# Nanobody variants against the MarR/EmrR family regulator EmrR

The target is EmrR, a DNA-binding transcriptional regulator of the MarR/EmrR family.

Target sequence: MNQMDIKLNKMQLIHLGNICKKGWGGYSKPSDDLEEMVKNGLLEKTAGPFGDVVYRPTDAGRSYINALPI

Starting nanobody, numbered sequentially along the chain: QVQLQESGGGLVQAGGSLRLSCAASGRTFGLMGIGWFRQAPGKEREFVTAIRSSGGSTNYADSVKGRFTISRDNAKNTAYLQMNSLKPEDTAVYYCAGRILLNRGDYQIQYYWGQGTQVTVSS

Co-folded model of the target and the binder:
């Protein structure tokens, strides 16, 4: 799948950008926005040490952010 | 920035007790959930126990229930792990970890980890 065919909403772009910048993002609960990005292959998720949801970017997710206009 | 510092580790005979402390720098301790984790040589880090920032809700790994007690003193910015009836299998480096909610609007969290303190239980 070409990752540029995926259209993200504003909040998804903010989350993906922050996760890519930091290398991970921890959240107290999943959201539809984040889970959609997992389904689309832009993020992967694991359980955090306190049972939180931890998202990390995939290569596709990093490529998506890097391909966005400034 | 939060720093966590463990203390109280050492060598103890089986059946003995130790009390670990986790002191936090900064003003956010009262917002933090605190957990204890441990890692024995050649093994993965494992959950031991955690306590919510409010102090009301605790959770324990099955292997330590009834023997270990977590507590916190928010006035002293410190959490404690009381370890009783220690067994050789409790031998590990014990890590304190903090968990704080950064933004209620997007539920984003942050973790902080201490450097660890060694606990060795001899038979």

Every structure here is a computed model of the complex, and every outcome is a prediction drawn from those models, not a measurement.

1. The first variant carries A97H and Y107S, both in the nanobody's CDR3. A97 rests against the target's F50, while Y107 makes a main-chain hydrogen bond with target S28 and both packs against and hydrogen-bonds to K29. The pair ranks lower than the starting design, which remains the incumbent. No reliable binding geometry emerges. Histidine may crowd F50, or serine may give up useful contact with K29, but the two effects cannot be separated.

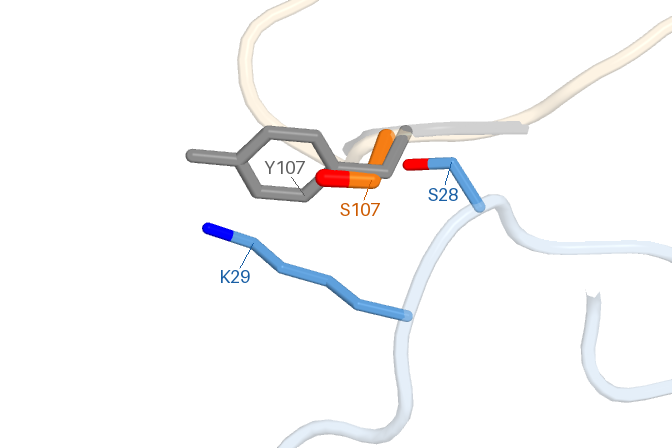
Y107S beside target S28 and K29, with the old side chain in gray, the new one in orange and target residues in blue. Here and below, any dashes link polar atoms that lie close in one sampled model; the text goes by what most predictions agree on, which may be fewer bonds.

2. L101I and I109N also fall in CDR3. L101 only grazes the target's S28, whereas I109 pairs its backbone with the target strand at G26 and lies against G26, Y27, S28 and D52. The result is a predicted loss, with the binder's placement uncertain. Putting a polar amide in a packed, aliphatic position is the likelier cause, although L101I could contribute.

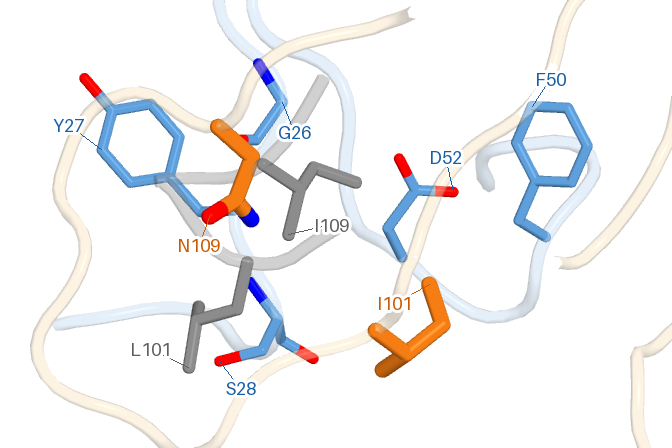
I109N and L101I with target G26, Y27, S28, F50 and D52.

3. Next come G35R in CDR1 and D106P in CDR3. G35 has marginal contact with target F50, and D106 with H15 and Y27. Together they are predicted to be neutral and are not kept. R35 packs on the target's P49 and forms a salt bridge with D52, while P106 holds no consistent contact. The binder also shifts: its F47 and A50 meet P49 and its R52 meets F50, but F37 loses both those target residues and A97 loses F50. The new interactions seem merely to pay for the old ones.

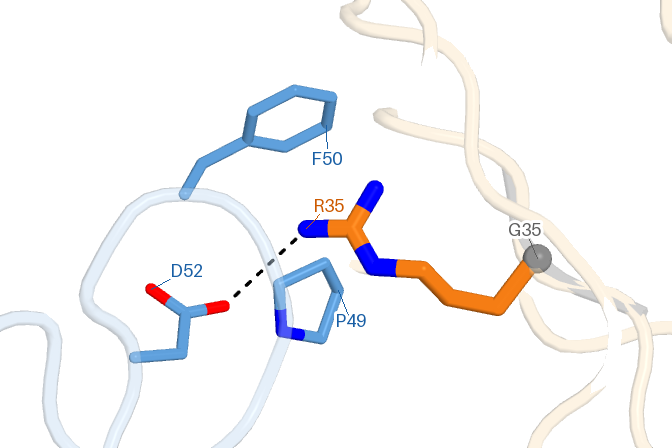
G35R near target P49, F50 and D52, with the old binder laid onto the new pose.

4. This variant combines I34V in CDR1 with Y111H in CDR3. I34 brushes target F50. Y111 sits among the target's W24, P49, F50 and D52 and hydrogen-bonds to D52. The ranking is essentially unchanged, so the incumbent stays. V34 is as peripheral as isoleucine was, and H111 keeps P49, D52 and the hydrogen bond while letting go of W24 and F50. A smaller aromatic ring that can still donate a hydrogen bond appears to do the essential job.

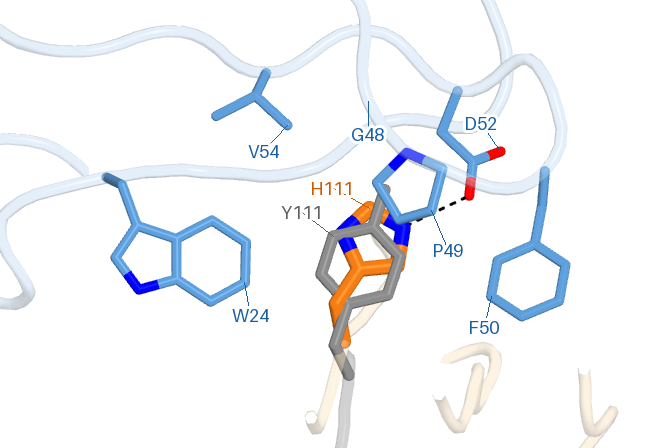
Y111H among target W24, P49, F50 and D52.

5. I109V alone shortens the side chain that lies on target G26, Y27, S28 and D52. It makes no appreciable difference to predicted binding and is set aside. Valine preserves that packing and the backbone hydrogen bond to G26. Both residues are hydrophobic and β-branched, which suits an extended backbone, so isoleucine's extra carbon is probably dispensable.

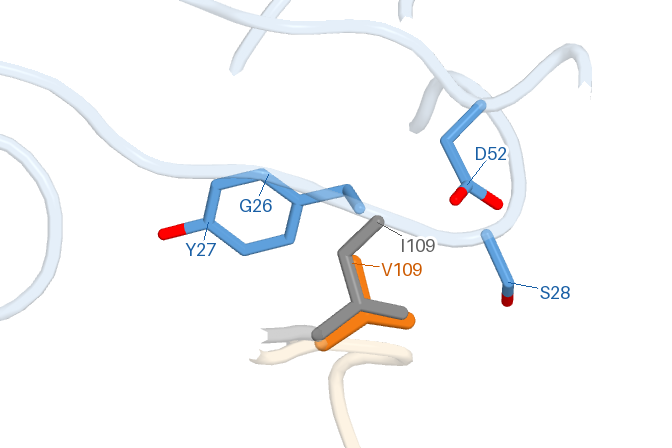
I109V against target G26, Y27, S28 and D52.

6. G33N changes a CDR1 glycine at the fringe of target F50, and Y111R replaces the ring that contacts W24, P49, F50 and D52. The variant ranks lower, and the model finds no convincing arrangement for it. Arginine could in principle pair with D52, but its flexible chain may be a poor substitute for a ring. The added bulk at position 33 may also matter.

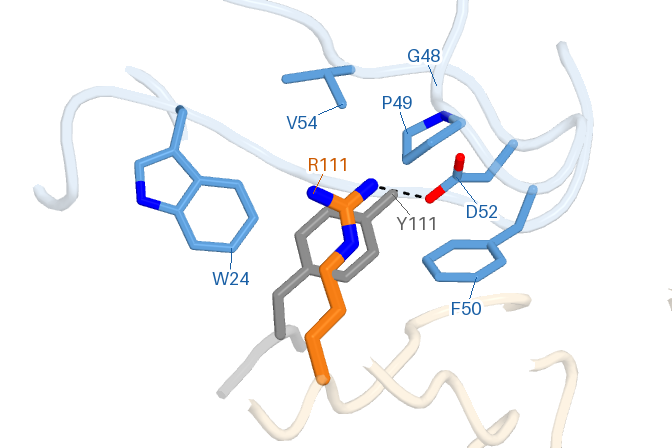
Y111R with target W24, P49, F50 and D52.

7. G98P and I109Q alter a CDR3 glycine that scarcely reaches target F50 and the isoleucine lying along G26 to S28. A large predicted loss follows, with no dependable pose. Proline restricts the backbone and removes an amide hydrogen, which could distort the base of CDR3. Glutamine, like asparagine earlier, is polar and lacks a β-branch. Either swap could be responsible.

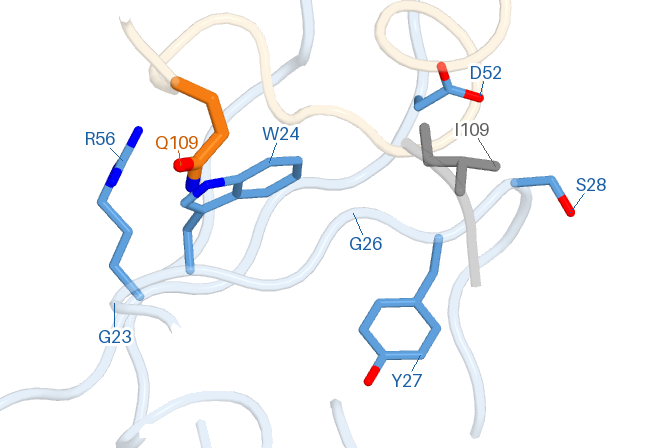
I109Q near target G26, Y27, S28 and D52, with the variant laid onto the earlier design's pose.

8. Y107D and Q108L change neighbors in CDR3, the first contacting target S28 and K29 and the second packing on Y27. The combination is predicted to be deleterious, and its contacts cannot be read with confidence. Aspartate near a lysine and leucine against a tyrosine both look reasonable, but these apparent matches are not enough, and which swap does the harm is unresolved.

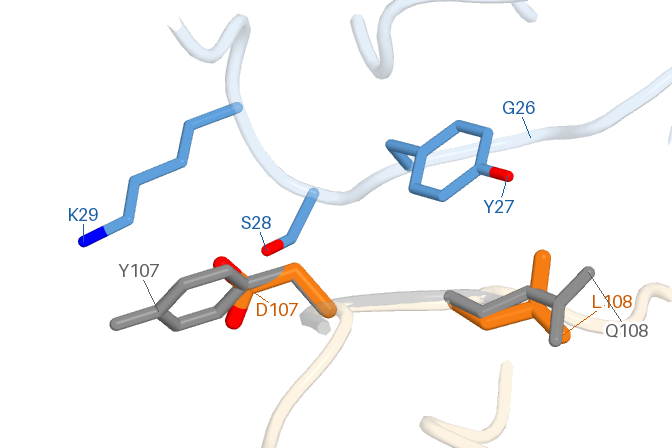
Y107D and Q108L beside target G26, Y27, S28 and K29.

9. Y111N, on its own, replaces the tyrosine that packs on target W24, P49 and F50 and hydrogen-bonds to D52. It ranks far lower, leaving no well-defined complex. Here the loss belongs to a single position. Asparagine can donate a hydrogen bond, as the tolerated histidine does, so what it lacks is probably the reach and flat packing surface of a ring.

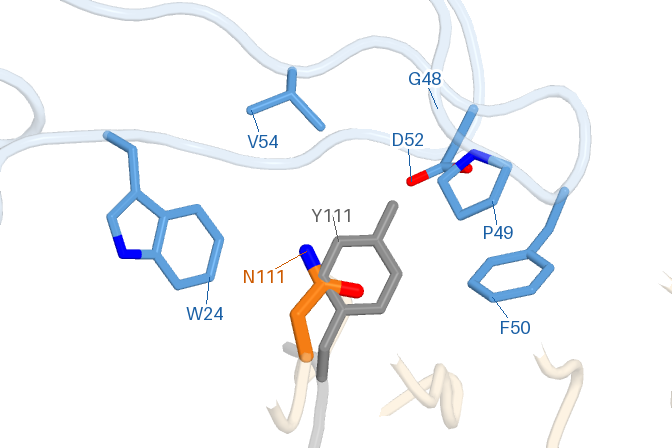
Y111N among target W24, P49, F50 and D52.

10. Y107G is paired with I109V. Y107 contacts the target loop at S28 and K29, and I109 runs along the adjoining strand. This is a predicted gain, and the variant becomes the incumbent. G107 gives up K29 but keeps the main-chain hydrogen bond with S28 and adds a further bond from its backbone to that residue. V109 stays paired with G26 and packs on G26 and D52. Since I109V alone was neutral, the glycine is the likely source of the gain, perhaps because it lets the backbone fit more closely against S28.

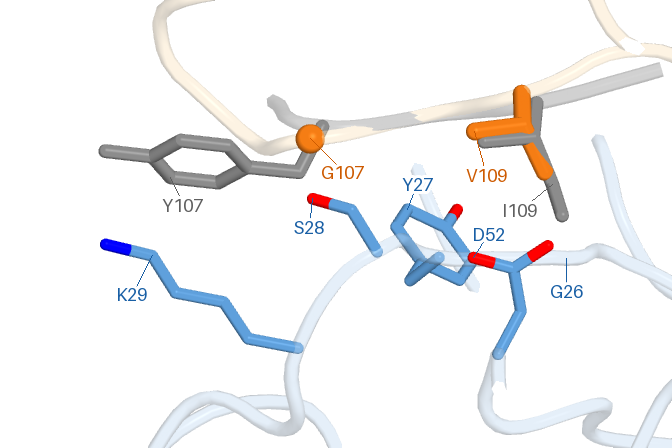
I109V and Y107G with target G26, Y27, S28, K29 and D52.

11. On this new background, V109I restores isoleucine against target G26 and D52, and Y111S removes the ring from W24, P49, F50 and D52. The variant falls far below the incumbent and cannot be placed reliably. Isoleucine and valine were interchangeable earlier, so suspicion falls on serine, which has a hydroxyl but is much too short to fill tyrosine's place.

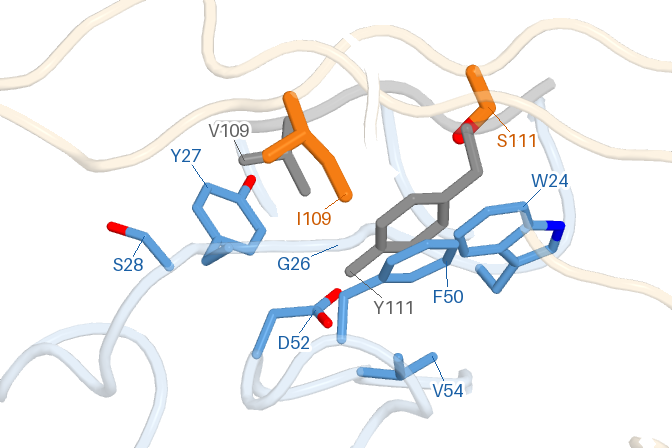
V109I and Y111S with target W24, G26, Y27, S28, F50 and D52.

12. A97V enlarges the alanine that touches target F50, while Y111D puts a carboxylate in place of D52's hydrogen-bond partner. The pair is predicted to be strongly deleterious, and no credible pose results. Aspartate would both remove the ring and bring a negative charge toward D52. Crowding of F50 by valine is possible but cannot be judged separately.

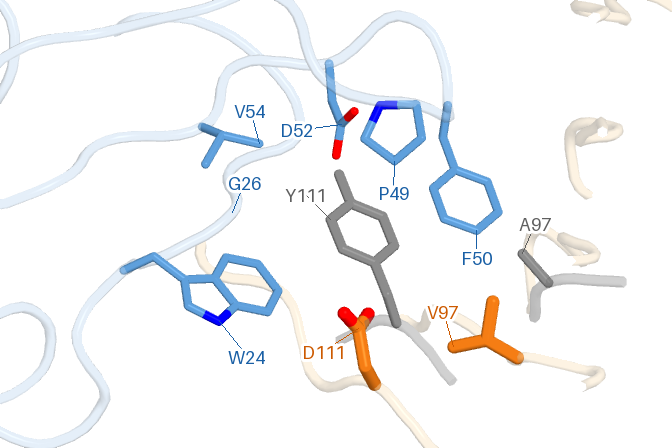
Y111D and A97V with target W24, P49, F50 and D52.

13. Y111D appears again, now with I34L, so the tyrosine by target W24 and D52 changes along with a residue that only skims F50. The predicted loss is again large and the geometry unresolved. With two different partner swaps giving the same outcome, the shared aspartate is the most economical explanation.

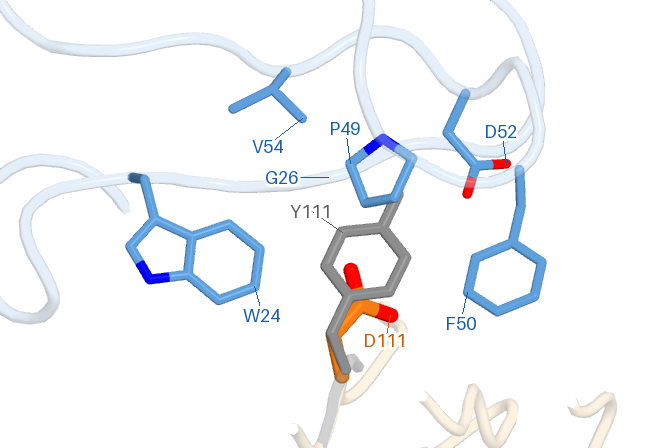
Y111D near target W24, P49, F50 and D52, with the variant laid onto the earlier design's pose.

14. Q110E changes a CDR3 glutamine that hydrogen-bonded to target K22 in the starting design but has only slight contact with K22 and W24 in the incumbent. The swap is predicted to be beneficial and is carried forward. E110 forms a salt bridge with K22, on a target helix, and packs against W24. Glutamate and glutamine are nearly the same shape, so the gain most plausibly comes from complementing the lysine's charge.

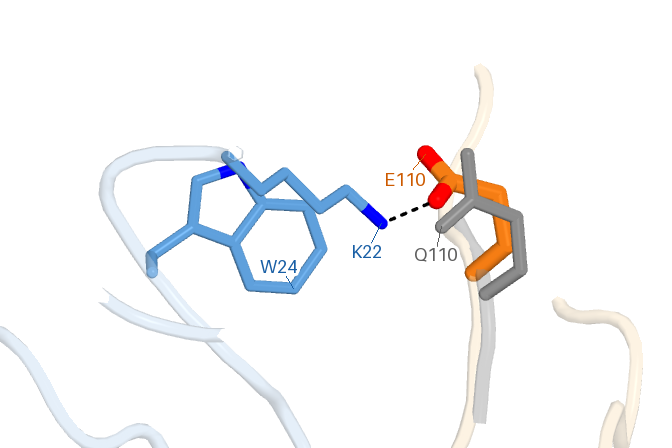
Q110E beside target K22 and W24.

15. A97G trims the methyl group resting on target F50, and D106Y replaces an aspartate that now packs on Y27. The variant ranks higher and takes over as incumbent. Y106 spreads across the target's M11, H15, Y27, S31 and D33 and hydrogen-bonds to D33. G97 retains only a trace of contact with F50, and E110 stops packing on W24. The tyrosine offers a ready explanation, covering a mixed polar and hydrophobic patch and replacing an acid near D33 with a donor, but neither swap is tested alone.

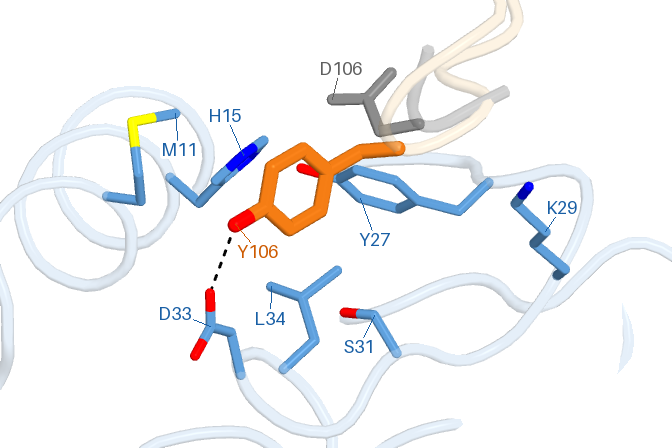
D106Y with target M11, H15, Y27, S31 and D33.

16. Y106R and Y111M replace two tyrosines, one on the target's M11, H15 and D33 patch and the other by W24, P49, F50 and D52. The outcome is a large predicted loss, without a trustworthy model of the interface. Methionine is hydrophobic but offers neither a ring nor a donor for D52, which fits the earlier losses at 111. Arginine's share of the damage is unknown.

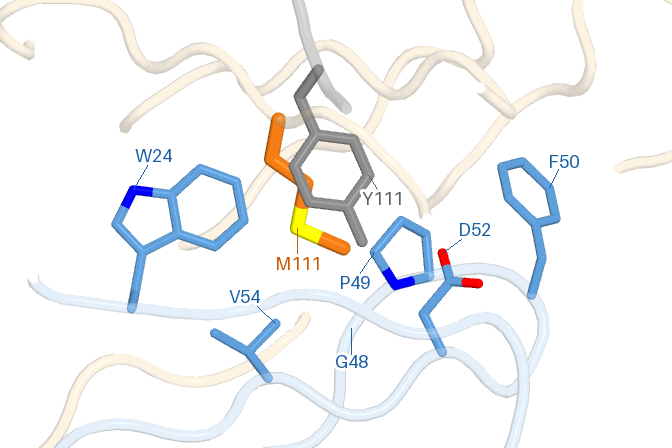
Y111M among target W24, P49, F50 and D52.

17. G107S adds a small side chain where the binder's backbone hydrogen-bonds to target S28. It ranks lower, so glycine stays. S107 makes the same backbone bonds, and the contacts therefore do not explain the loss. The loop may prefer a conformation that is easier for glycine, which would agree with the gain seen when glycine replaced tyrosine.

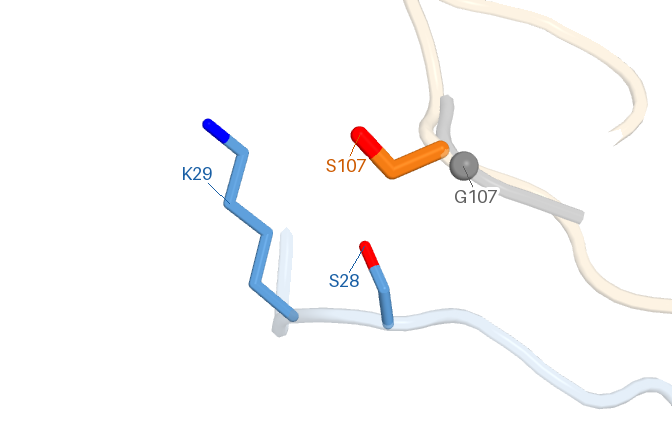
G107S beside target S28 and K29.

18. I34L is tried by itself, at the CDR1 position that lightly touches target F50. It is predicted to be neutral, and the incumbent is retained. Leucine remains just as marginal to the interface. This tolerance supports reading the earlier loss with I34L and Y111D as the aspartate's doing.

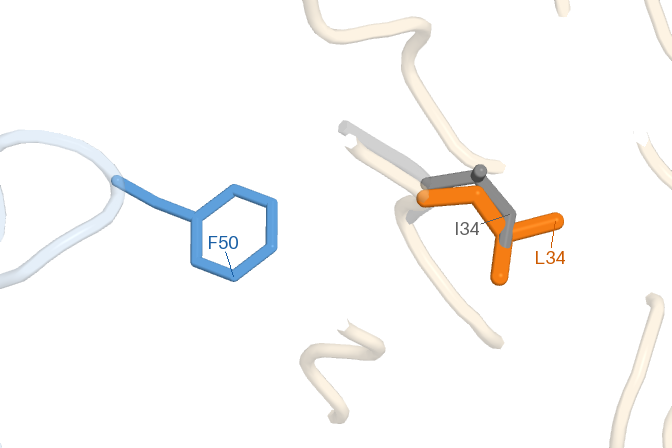
I34L near target F50.

The best design overall is variant 15, which carries A97G, D106Y, Y107G, I109V and Q110E. It ranks far higher than the starting nanobody, although its predicted interface is only moderately confident.

Final sequence: QVQLQESGGGLVQAGGSLRLSCAASGRTFGLMGIGWFRQAPGKEREFVTAIRSSGGSTNYADSVKGRFTISRDNAKNTAYLQMNSLKPEDTAVYYCGGRILLNRGYGQVEYYWGQGTQVTVSS

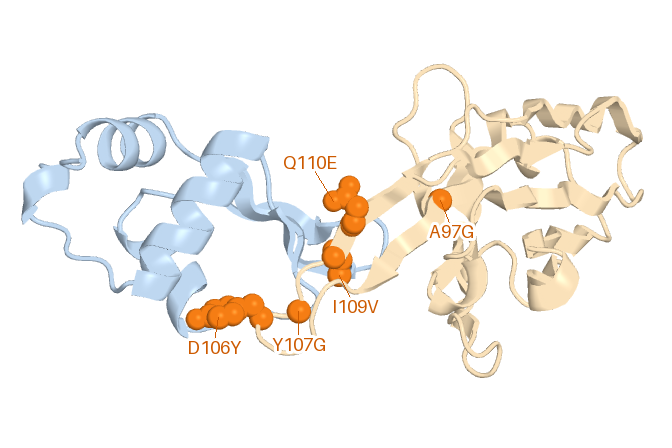
The final complex, with the target in pale blue, the binder in pale orange and side chains that differ from the start as orange spheres.

Against this target, the predictions favor a CDR3 whose backbone hydrogen-bonds to the target's G26 and S28. That arrangement works best with glycine at binder position 107 and accepts either valine or isoleucine at 109, while the binder's Q108 lies against target H15 and Y27. Position 111 needs an aromatic ring able to donate a hydrogen bond to target D52: tyrosine serves, and histidine appears to be tolerated. On either side, the models favor glutamate at 110, opposite target K22, and tyrosine at 106, reaching M11, H15 and D33, though that tyrosine was introduced only together with G97. The target's P49 and F50 loop is held by the binder's hydrophobic F37, A50 and W113, and the binder's R99 packs on F50 and forms a salt bridge with D52. These four residues were never varied, so their importance rests on modeled contacts alone.

The predictions argue most strongly against non-aromatic residues at 111, and also against replacing G107 even with serine. Polar amides at 109, larger residues at 97 and proline at 98 are suspect, but each appeared only in a paired variant. Conservative swaps at position 34 offer no predicted benefit.